The target is the UPF0201 protein Msed_1787 from Metallosphaera sedula.

Target sequence: MTRIVVTAEIRPSEDEDKVKVAVANFFSFKSSKVEEGKYRLFVAESDTLSSLSKFHRVLREERILDAARKYLRRGIEGDRLTFMIHKQAAYVGKITFVDSENESPLGPITYTVFHRDLEAVVDWLAPRTSRGRPLWDNPMPED

Starting antibody Fv, numbered sequentially along each chain: VH: QVQLVQSGAEVKKPGASVKVSCKAFGYSFDLSNIHWVRQAPGQGLEWVGWINIFFGLTNYAQKFQGRVTMTRDTSISTAYMELSRLRSDDTAVYYCARSDGHRNKFGIWGQGTMVTVSS VL: DIQMTQSPSSVSASVGDRVTIACRASESIDDNLNWYQQRPGKAPQLLIYAASNLHSGVPSRFSGSGSGTDFTLTINSLQPEDFATYYCQQTYSNRRTFGGGTKLEIK

All structures and outcomes here are computed predictions, and none has been tested by experiment.

## Design 1: heavy N104H

Heavy N104H is predicted to be binding-neutral. In CDR-H3, the asparagine hydrogen-bonds to target Arg80 and the Ile76 backbone. Histidine instead bonds to the target Arg74 backbone and rests on Gly75, while staying against Glu77. The trade appears even, and the start remains the running best.

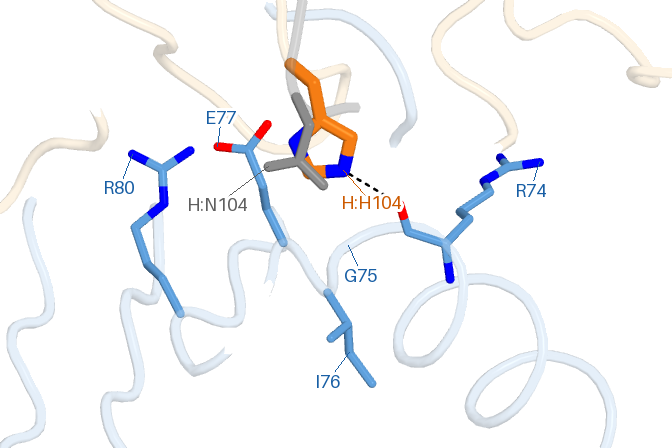
Heavy N104H, with the old side chain gray, the new one orange, and target Arg74 to Glu77 and Arg80 blue. Each close-up shows one of several predicted models, with close polar atoms joined by dashes; a bond that most other predictions lack is treated as absent in the text.

## Design 2: heavy H35Y

Heavy H35Y sends predicted binding far below the running best. Both side chains at this CDR-H1 position touch and hydrogen-bond to target Glu77, so their contacts do not explain the drop. The longer tyrosine may fit this spot poorly.

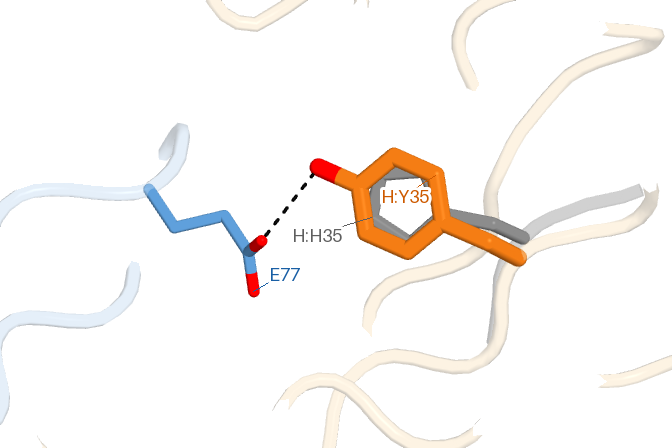
Heavy H35Y beside target Glu77.

## Design 3: heavy L31E, D100Y and G101A

Our calculations indicate that heavy L31E, D100Y and G101A together strongly disfavor complex formation. Beforehand, heavy Leu31 lies against target Val5 and Phe114, and the heavy Asp100 backbone bonds to target Arg80. The variant cannot be placed reliably, so its contacts are unknown. A charge on that hydrophobic patch could be costly, but no replacement is isolated.

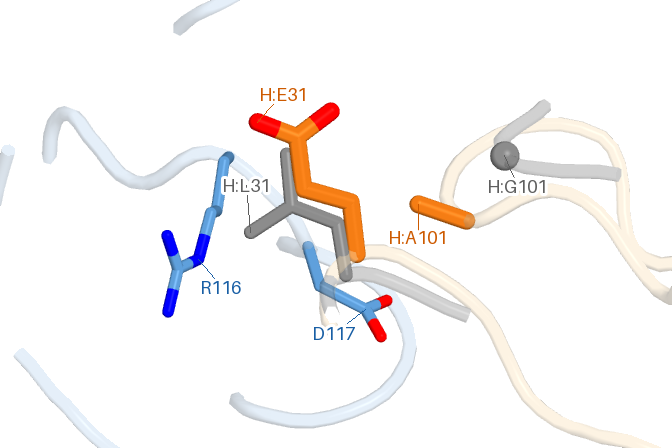
Heavy L31E and G101A, with the earlier binder overlaid on the new pose, near target Arg116 and Asp117.

## Design 4: light N94H

Light N94H is a predicted loss for binding. The CDR-L3 asparagine hydrogen-bonds to the target Gly78 backbone, whereas histidine finds no lasting contact. Heavy Ser99 and Asn104 also each lose a bond to target Arg80, so the cost may be partly indirect.

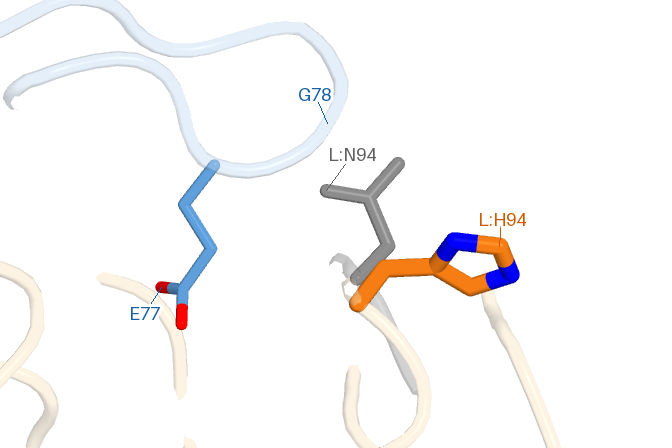
Light N94H beside target Glu77 and Gly78.

## Design 5: heavy H102P and light N32E

With heavy H102P and light N32E, predicted binding is up sharply against the running best. Proline keeps the histidine's contact with target Met84 but gives up those with Asp99, which heavy Arg103 now leans on. Light residue 32 only grazes target Arg74 before and after.

Proline may stiffen CDR-H3, and glutamate may attract the arginine, but their shares cannot be separated. Both are carried forward.

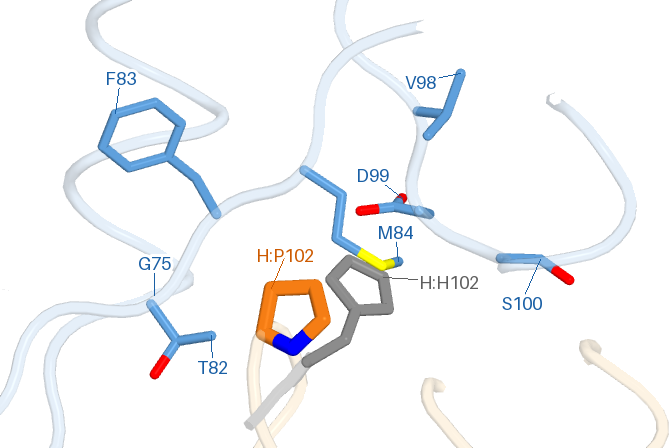
Heavy H102P near target Thr82, Met84 and Asp99.

## Design 6: heavy S32Y

Our calculations indicate that heavy S32Y favors complex formation. Serine and tyrosine alike only brush target Arg80 from CDR-H1, and heavy Leu31 loses contact with target Phe114, so the contacts leave the gain unexplained. The replacement joins the running best.

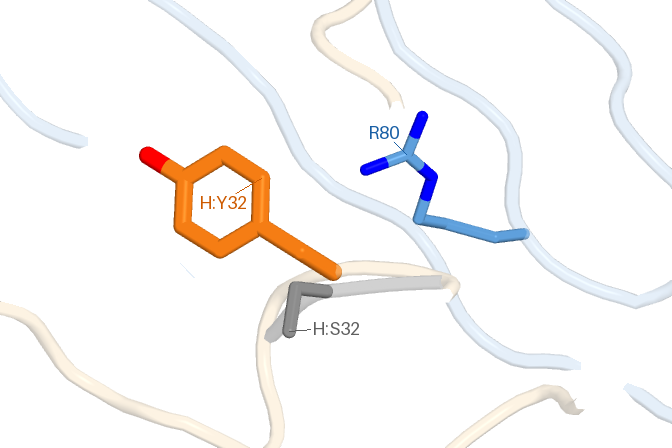
Heavy S32Y beside target Arg80.

## Design 7: heavy N52M, P102F and R103Y

Heavy N52M, P102F and R103Y together are a large predicted loss for binding. Heavy residue 52 shifts from target Phe114 to Gly78 and Asp79. The phenylalanine adds packing on target Phe83 and Asp99, while the tyrosine turns a salt bridge to Asp99 into a hydrogen bond. Heavy Phe55 comes away from target Phe114 and His115, suggesting that disturbed CDR-H2 packing contributes.

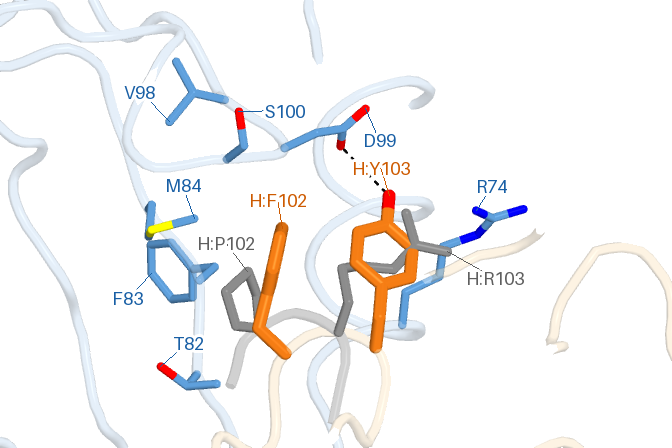
Heavy P102F and R103Y near target Arg74, Phe83, Met84 and Asp99.

## Design 8: heavy D30E, S99T and N104H

Heavy D30E, S99T and N104H leave predicted binding flat against the running best. Glutamate preserves the salt bridge to target Arg3. Threonine preserves the hydrogen bond to target Glu77, though a backbone bond to Arg80 goes. Histidine again reaches target Arg74 and Gly75. None is kept.

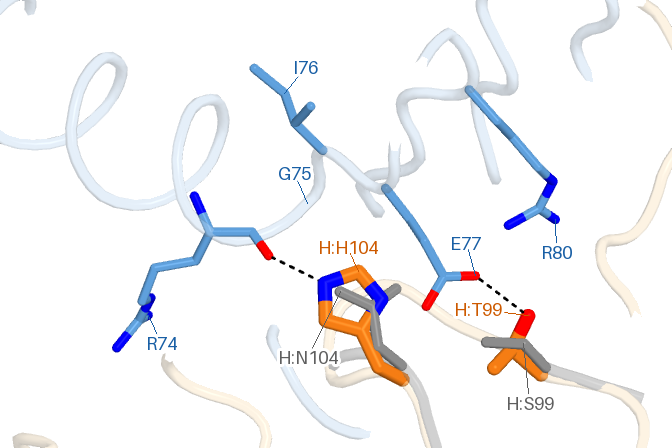
Heavy N104H and S99T near target Arg74 to Glu77 and Arg80.

## Design 9: heavy Y32F and N104H

Our calculations indicate that heavy Y32F with N104H is neutral toward complex formation. Phenylalanine skims target Arg80 as tyrosine does, and histidine exchanges target Ile76 and Glu77 for Arg74 and Gly75. Since N104H alone is neutral in the starting design, the tyrosine hydroxyl seems dispensable. The running best is unchanged.

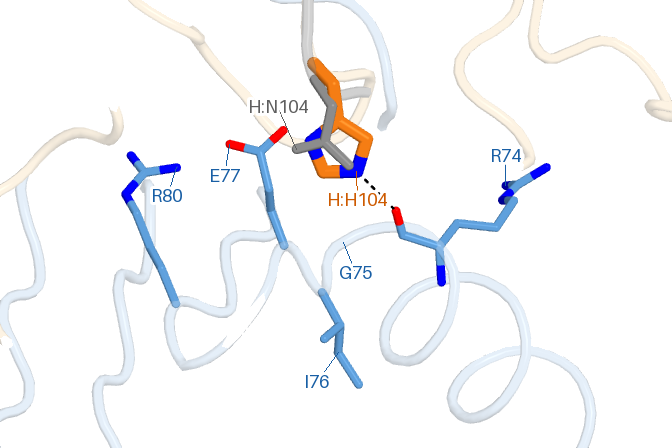
Heavy N104H beside target Arg74 to Glu77 and Arg80.

## Design 10: heavy L57S and P102K

Heavy L57S with P102K is a predicted loss for binding. In CDR-H2, serine trades packing on target Arg116 for a hydrogen bond to Asp79. Lysine stays on target Met84, touches Thr110 and forms a salt bridge with Glu101. However, heavy Asp100 now sits near that same acid, and heavy Asn104 loses target Ile76 and Glu77, which may outweigh the new bridge.

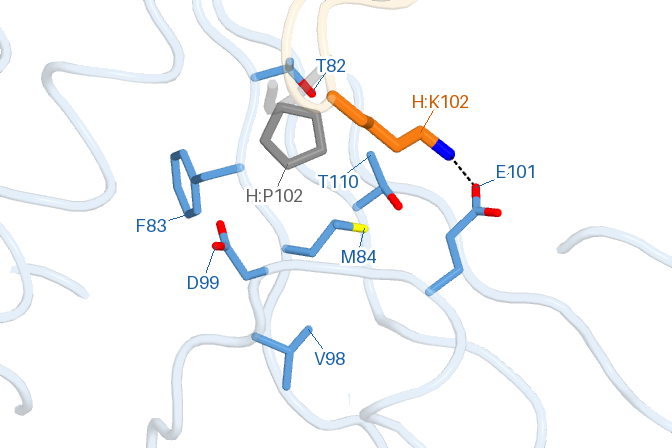
Heavy P102K near target Met84, Glu101 and Thr110.

## Design 11: light Y49V

With light Y49V, predicted binding is level with the running best. This framework tyrosine has only glancing contact with target Asp99 and Ser100, and valine has none that persists, so there is probably little to lose. Tyrosine stays.

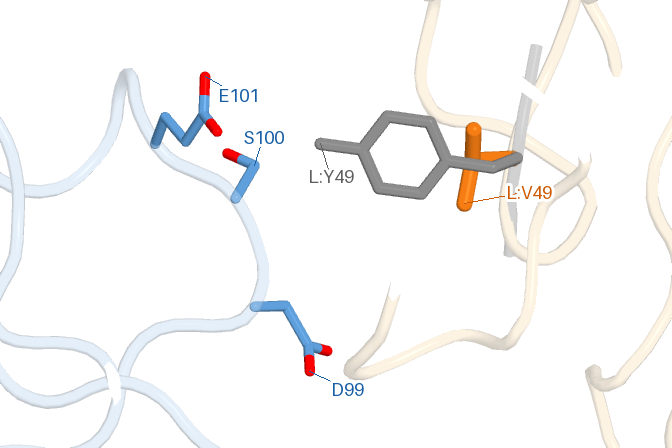
Light Y49V near target Asp99, Ser100 and Glu101.

## Design 12: heavy R103Y

Our calculations indicate that heavy R103Y disfavors complex formation. The arginine forms a salt bridge with target Asp99, despite lying near the positive Arg74. Tyrosine packs against both and hydrogen-bonds to Asp99. In this version of the loop, those contacts apparently do not make up for the charge pair.

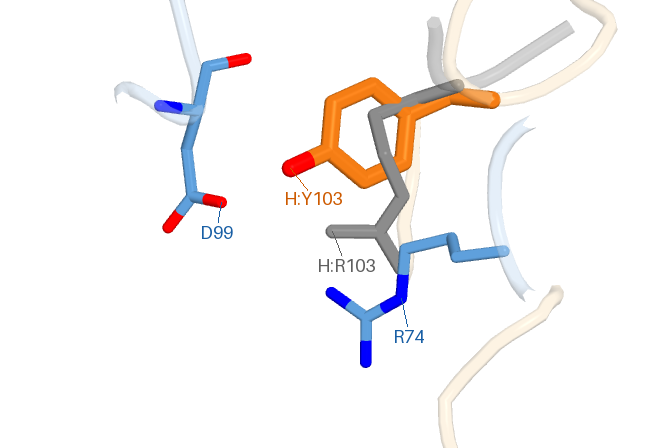
Heavy R103Y beside target Arg74 and Asp99.

## Design 13: heavy S99N and G101N

Heavy S99N with G101N is a large loss for predicted binding. Heavy Asn99 still bonds to target Glu77, and heavy Asn101 gains bonds to target Arg80 and Thr82, which glycine hardly reaches. Yet heavy Asn33, Trp50 and Asn104 each lose a contact with target Ile76 or Glu77. The added bulk may push the binder off this loop.

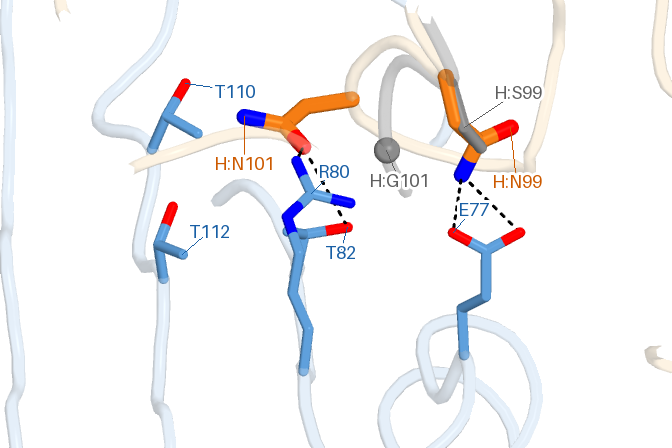
Heavy G101N and S99N near target Glu77, Arg80 and Thr82.

## Design 14: heavy N52E

Heavy N52E takes predicted binding down from the running best. The asparagine rests on target Phe114. Glutamate moves onto target Gly78 and Asp79, bonding to the latter's backbone but bringing two negative charges together. Repulsion is a plausible cause, and heavy Phe55 and Leu57 also lose target Arg116.

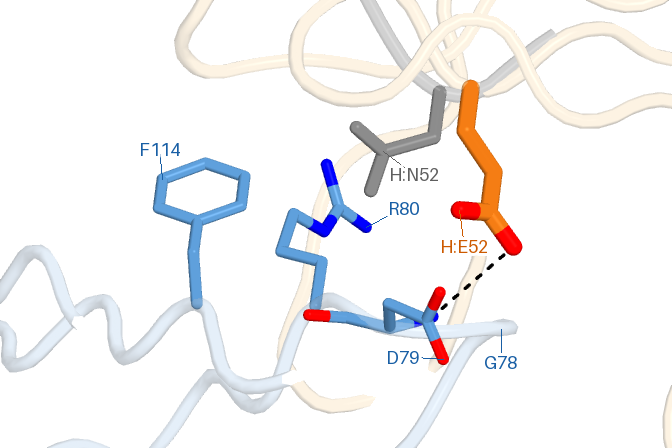
Heavy N52E near target Gly78, Asp79 and Phe114.

## Design 15: heavy N52G, F54I and K105A

Our calculations indicate that heavy N52G, F54I and K105A together disfavor complex formation. Glycine gives up contact with target Phe114. Isoleucine touches Phe114 but misses target Met1 and Arg3, which the aromatic ring also covers. Heavy residue 105 has no stable target contact either way. Reduced CDR-H2 packing is a likely explanation, though it is not isolated.

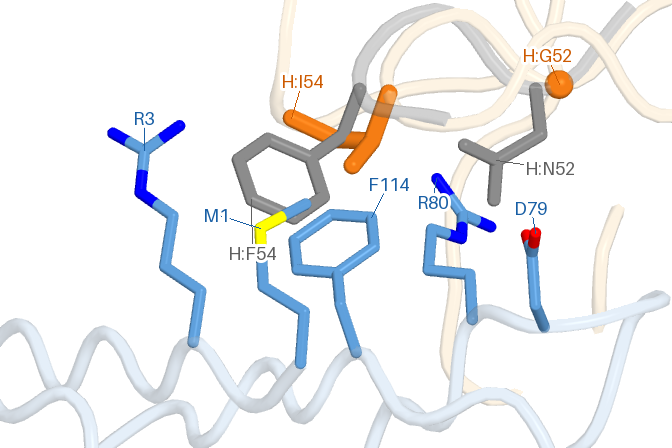
Heavy F54I and N52G near target Met1, Arg3 and Phe114.

## Design 16: heavy N33W

Heavy N33W is a large predicted loss for binding. The CDR-H1 asparagine hydrogen-bonds to both the backbone and side chain of target Glu77. With tryptophan, no dependable pose emerges. The bulky ring probably can neither fit here nor reproduce those paired bonds.

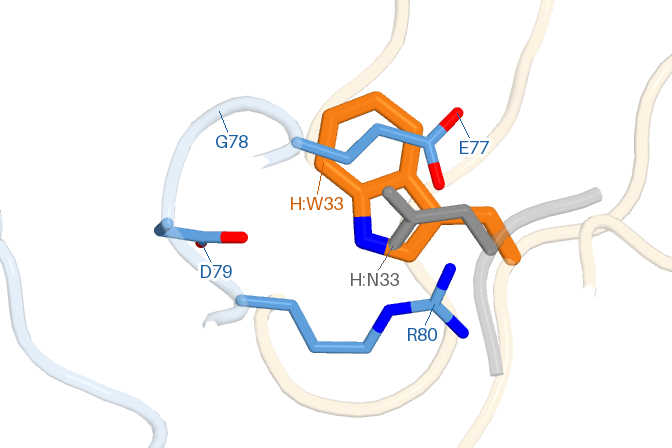
Heavy N33W with target Glu77 to Arg80.

## Design 17: heavy L57S, R103H and N104H

With heavy L57S, R103H and N104H, predicted binding is slightly up on the running best. Serine again exchanges target Arg116 for a bond to Asp79. Heavy His103 replaces the salt bridge to target Asp99 with packing and a bond to its backbone, and removes a positive charge near Arg74.

Heavy His104 bonds to the backbones of both target Arg74 and Ile76, where asparagine bonds only to Ile76. These small changes may add up, and all three are carried forward.

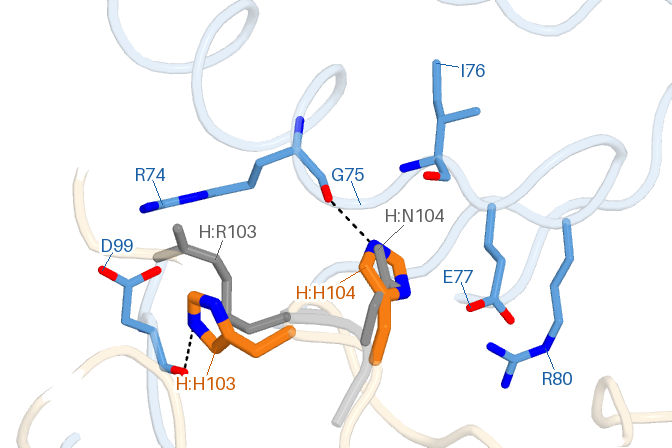
Heavy N104H and R103H near target Arg74, Ile76 and Asp99.

## Design 18: heavy P102F and H103Y, light T91Y

Our calculations indicate that heavy P102F and H103Y with light T91Y are neutral toward complex formation. Heavy residue 102 moves from target Thr82 and Met84 to Tyr71, Arg74, Gly75 and Phe83. Heavy Tyr103 holds target Asp99 as histidine does, and light residue 91 makes no lasting contact in either form. The wider packing brings no evident benefit, and none is kept.

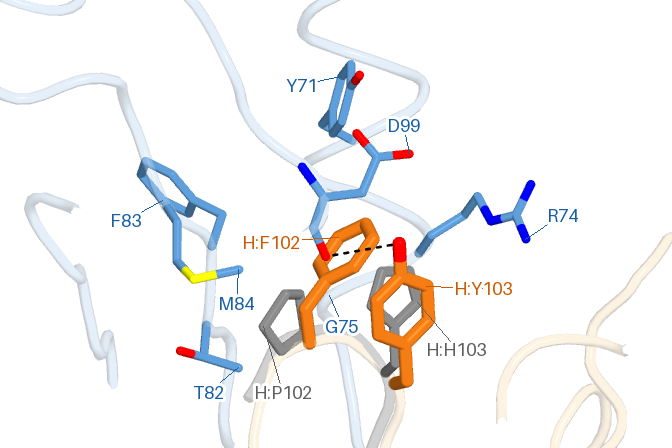
Heavy P102F and H103Y near target Tyr71, Arg74, Phe83 and Asp99.

## The best design

Design 17 is the overall best, with a confidently modelled interface and far better predicted binding than the start. It carries heavy S32Y, L57S, H102P, R103H and N104H, plus light N32E.

Final sequence: VH: QVQLVQSGAEVKKPGASVKVSCKAFGYSFDLYNIHWVRQAPGQGLEWVGWINIFFGSTNYAQKFQGRVTMTRDTSISTAYMELSRLRSDDTAVYYCARSDGPHHKFGIWGQGTMVTVSS VL: DIQMTQSPSSVSASVGDRVTIACRASESIDDELNWYQQRPGKAPQLLIYAASNLHSGVPSRFSGSGSGTDFTLTINSLQPEDFATYYCQQTYSNRRTFGGGTKLEIK

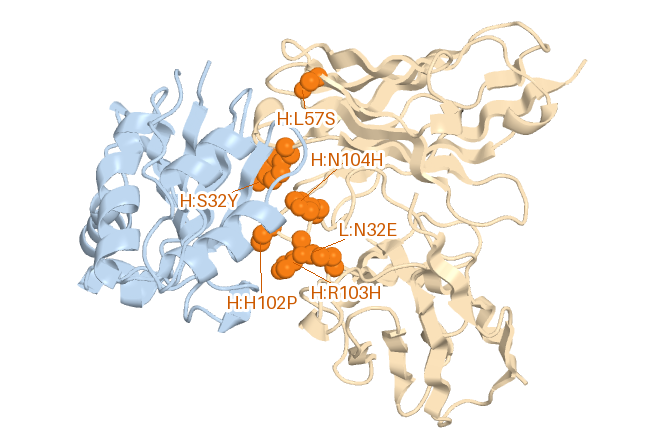
The final complex, with the target pale blue, the binder pale orange and side chains that differ from the start as orange spheres.

## What this target wants

The predictions favor a close polar fit around target Glu77: hydrogen bonds from heavy Asn33, His35 and Ser99, packing from heavy Trp50 and a salt bridge from light Arg96. Alongside it, they favor hydrophobic cover for target Phe114 from heavy Leu31, Phe54 and Phe55, with asparagine kept at heavy 52. In the best model, acids at heavy 30 and at light 31 and 32 pair with target Arg3 and Arg74, respectively.

The largest predicted gain comes from heavy Pro102 together with light Glu32. An aromatic ring at heavy 32 is also favored, and heavy Ser57, His103 and His104 add a little as a group.

The predictions argue against large aromatics at heavy 33 or 35, glutamate at heavy 52 beside target Asp79, histidine at light 94, and enlarging heavy 99 and 101 together. Extra contacts appear to be a poor trade when they cost several existing ones on the target's Ile76 to Asp79 loop.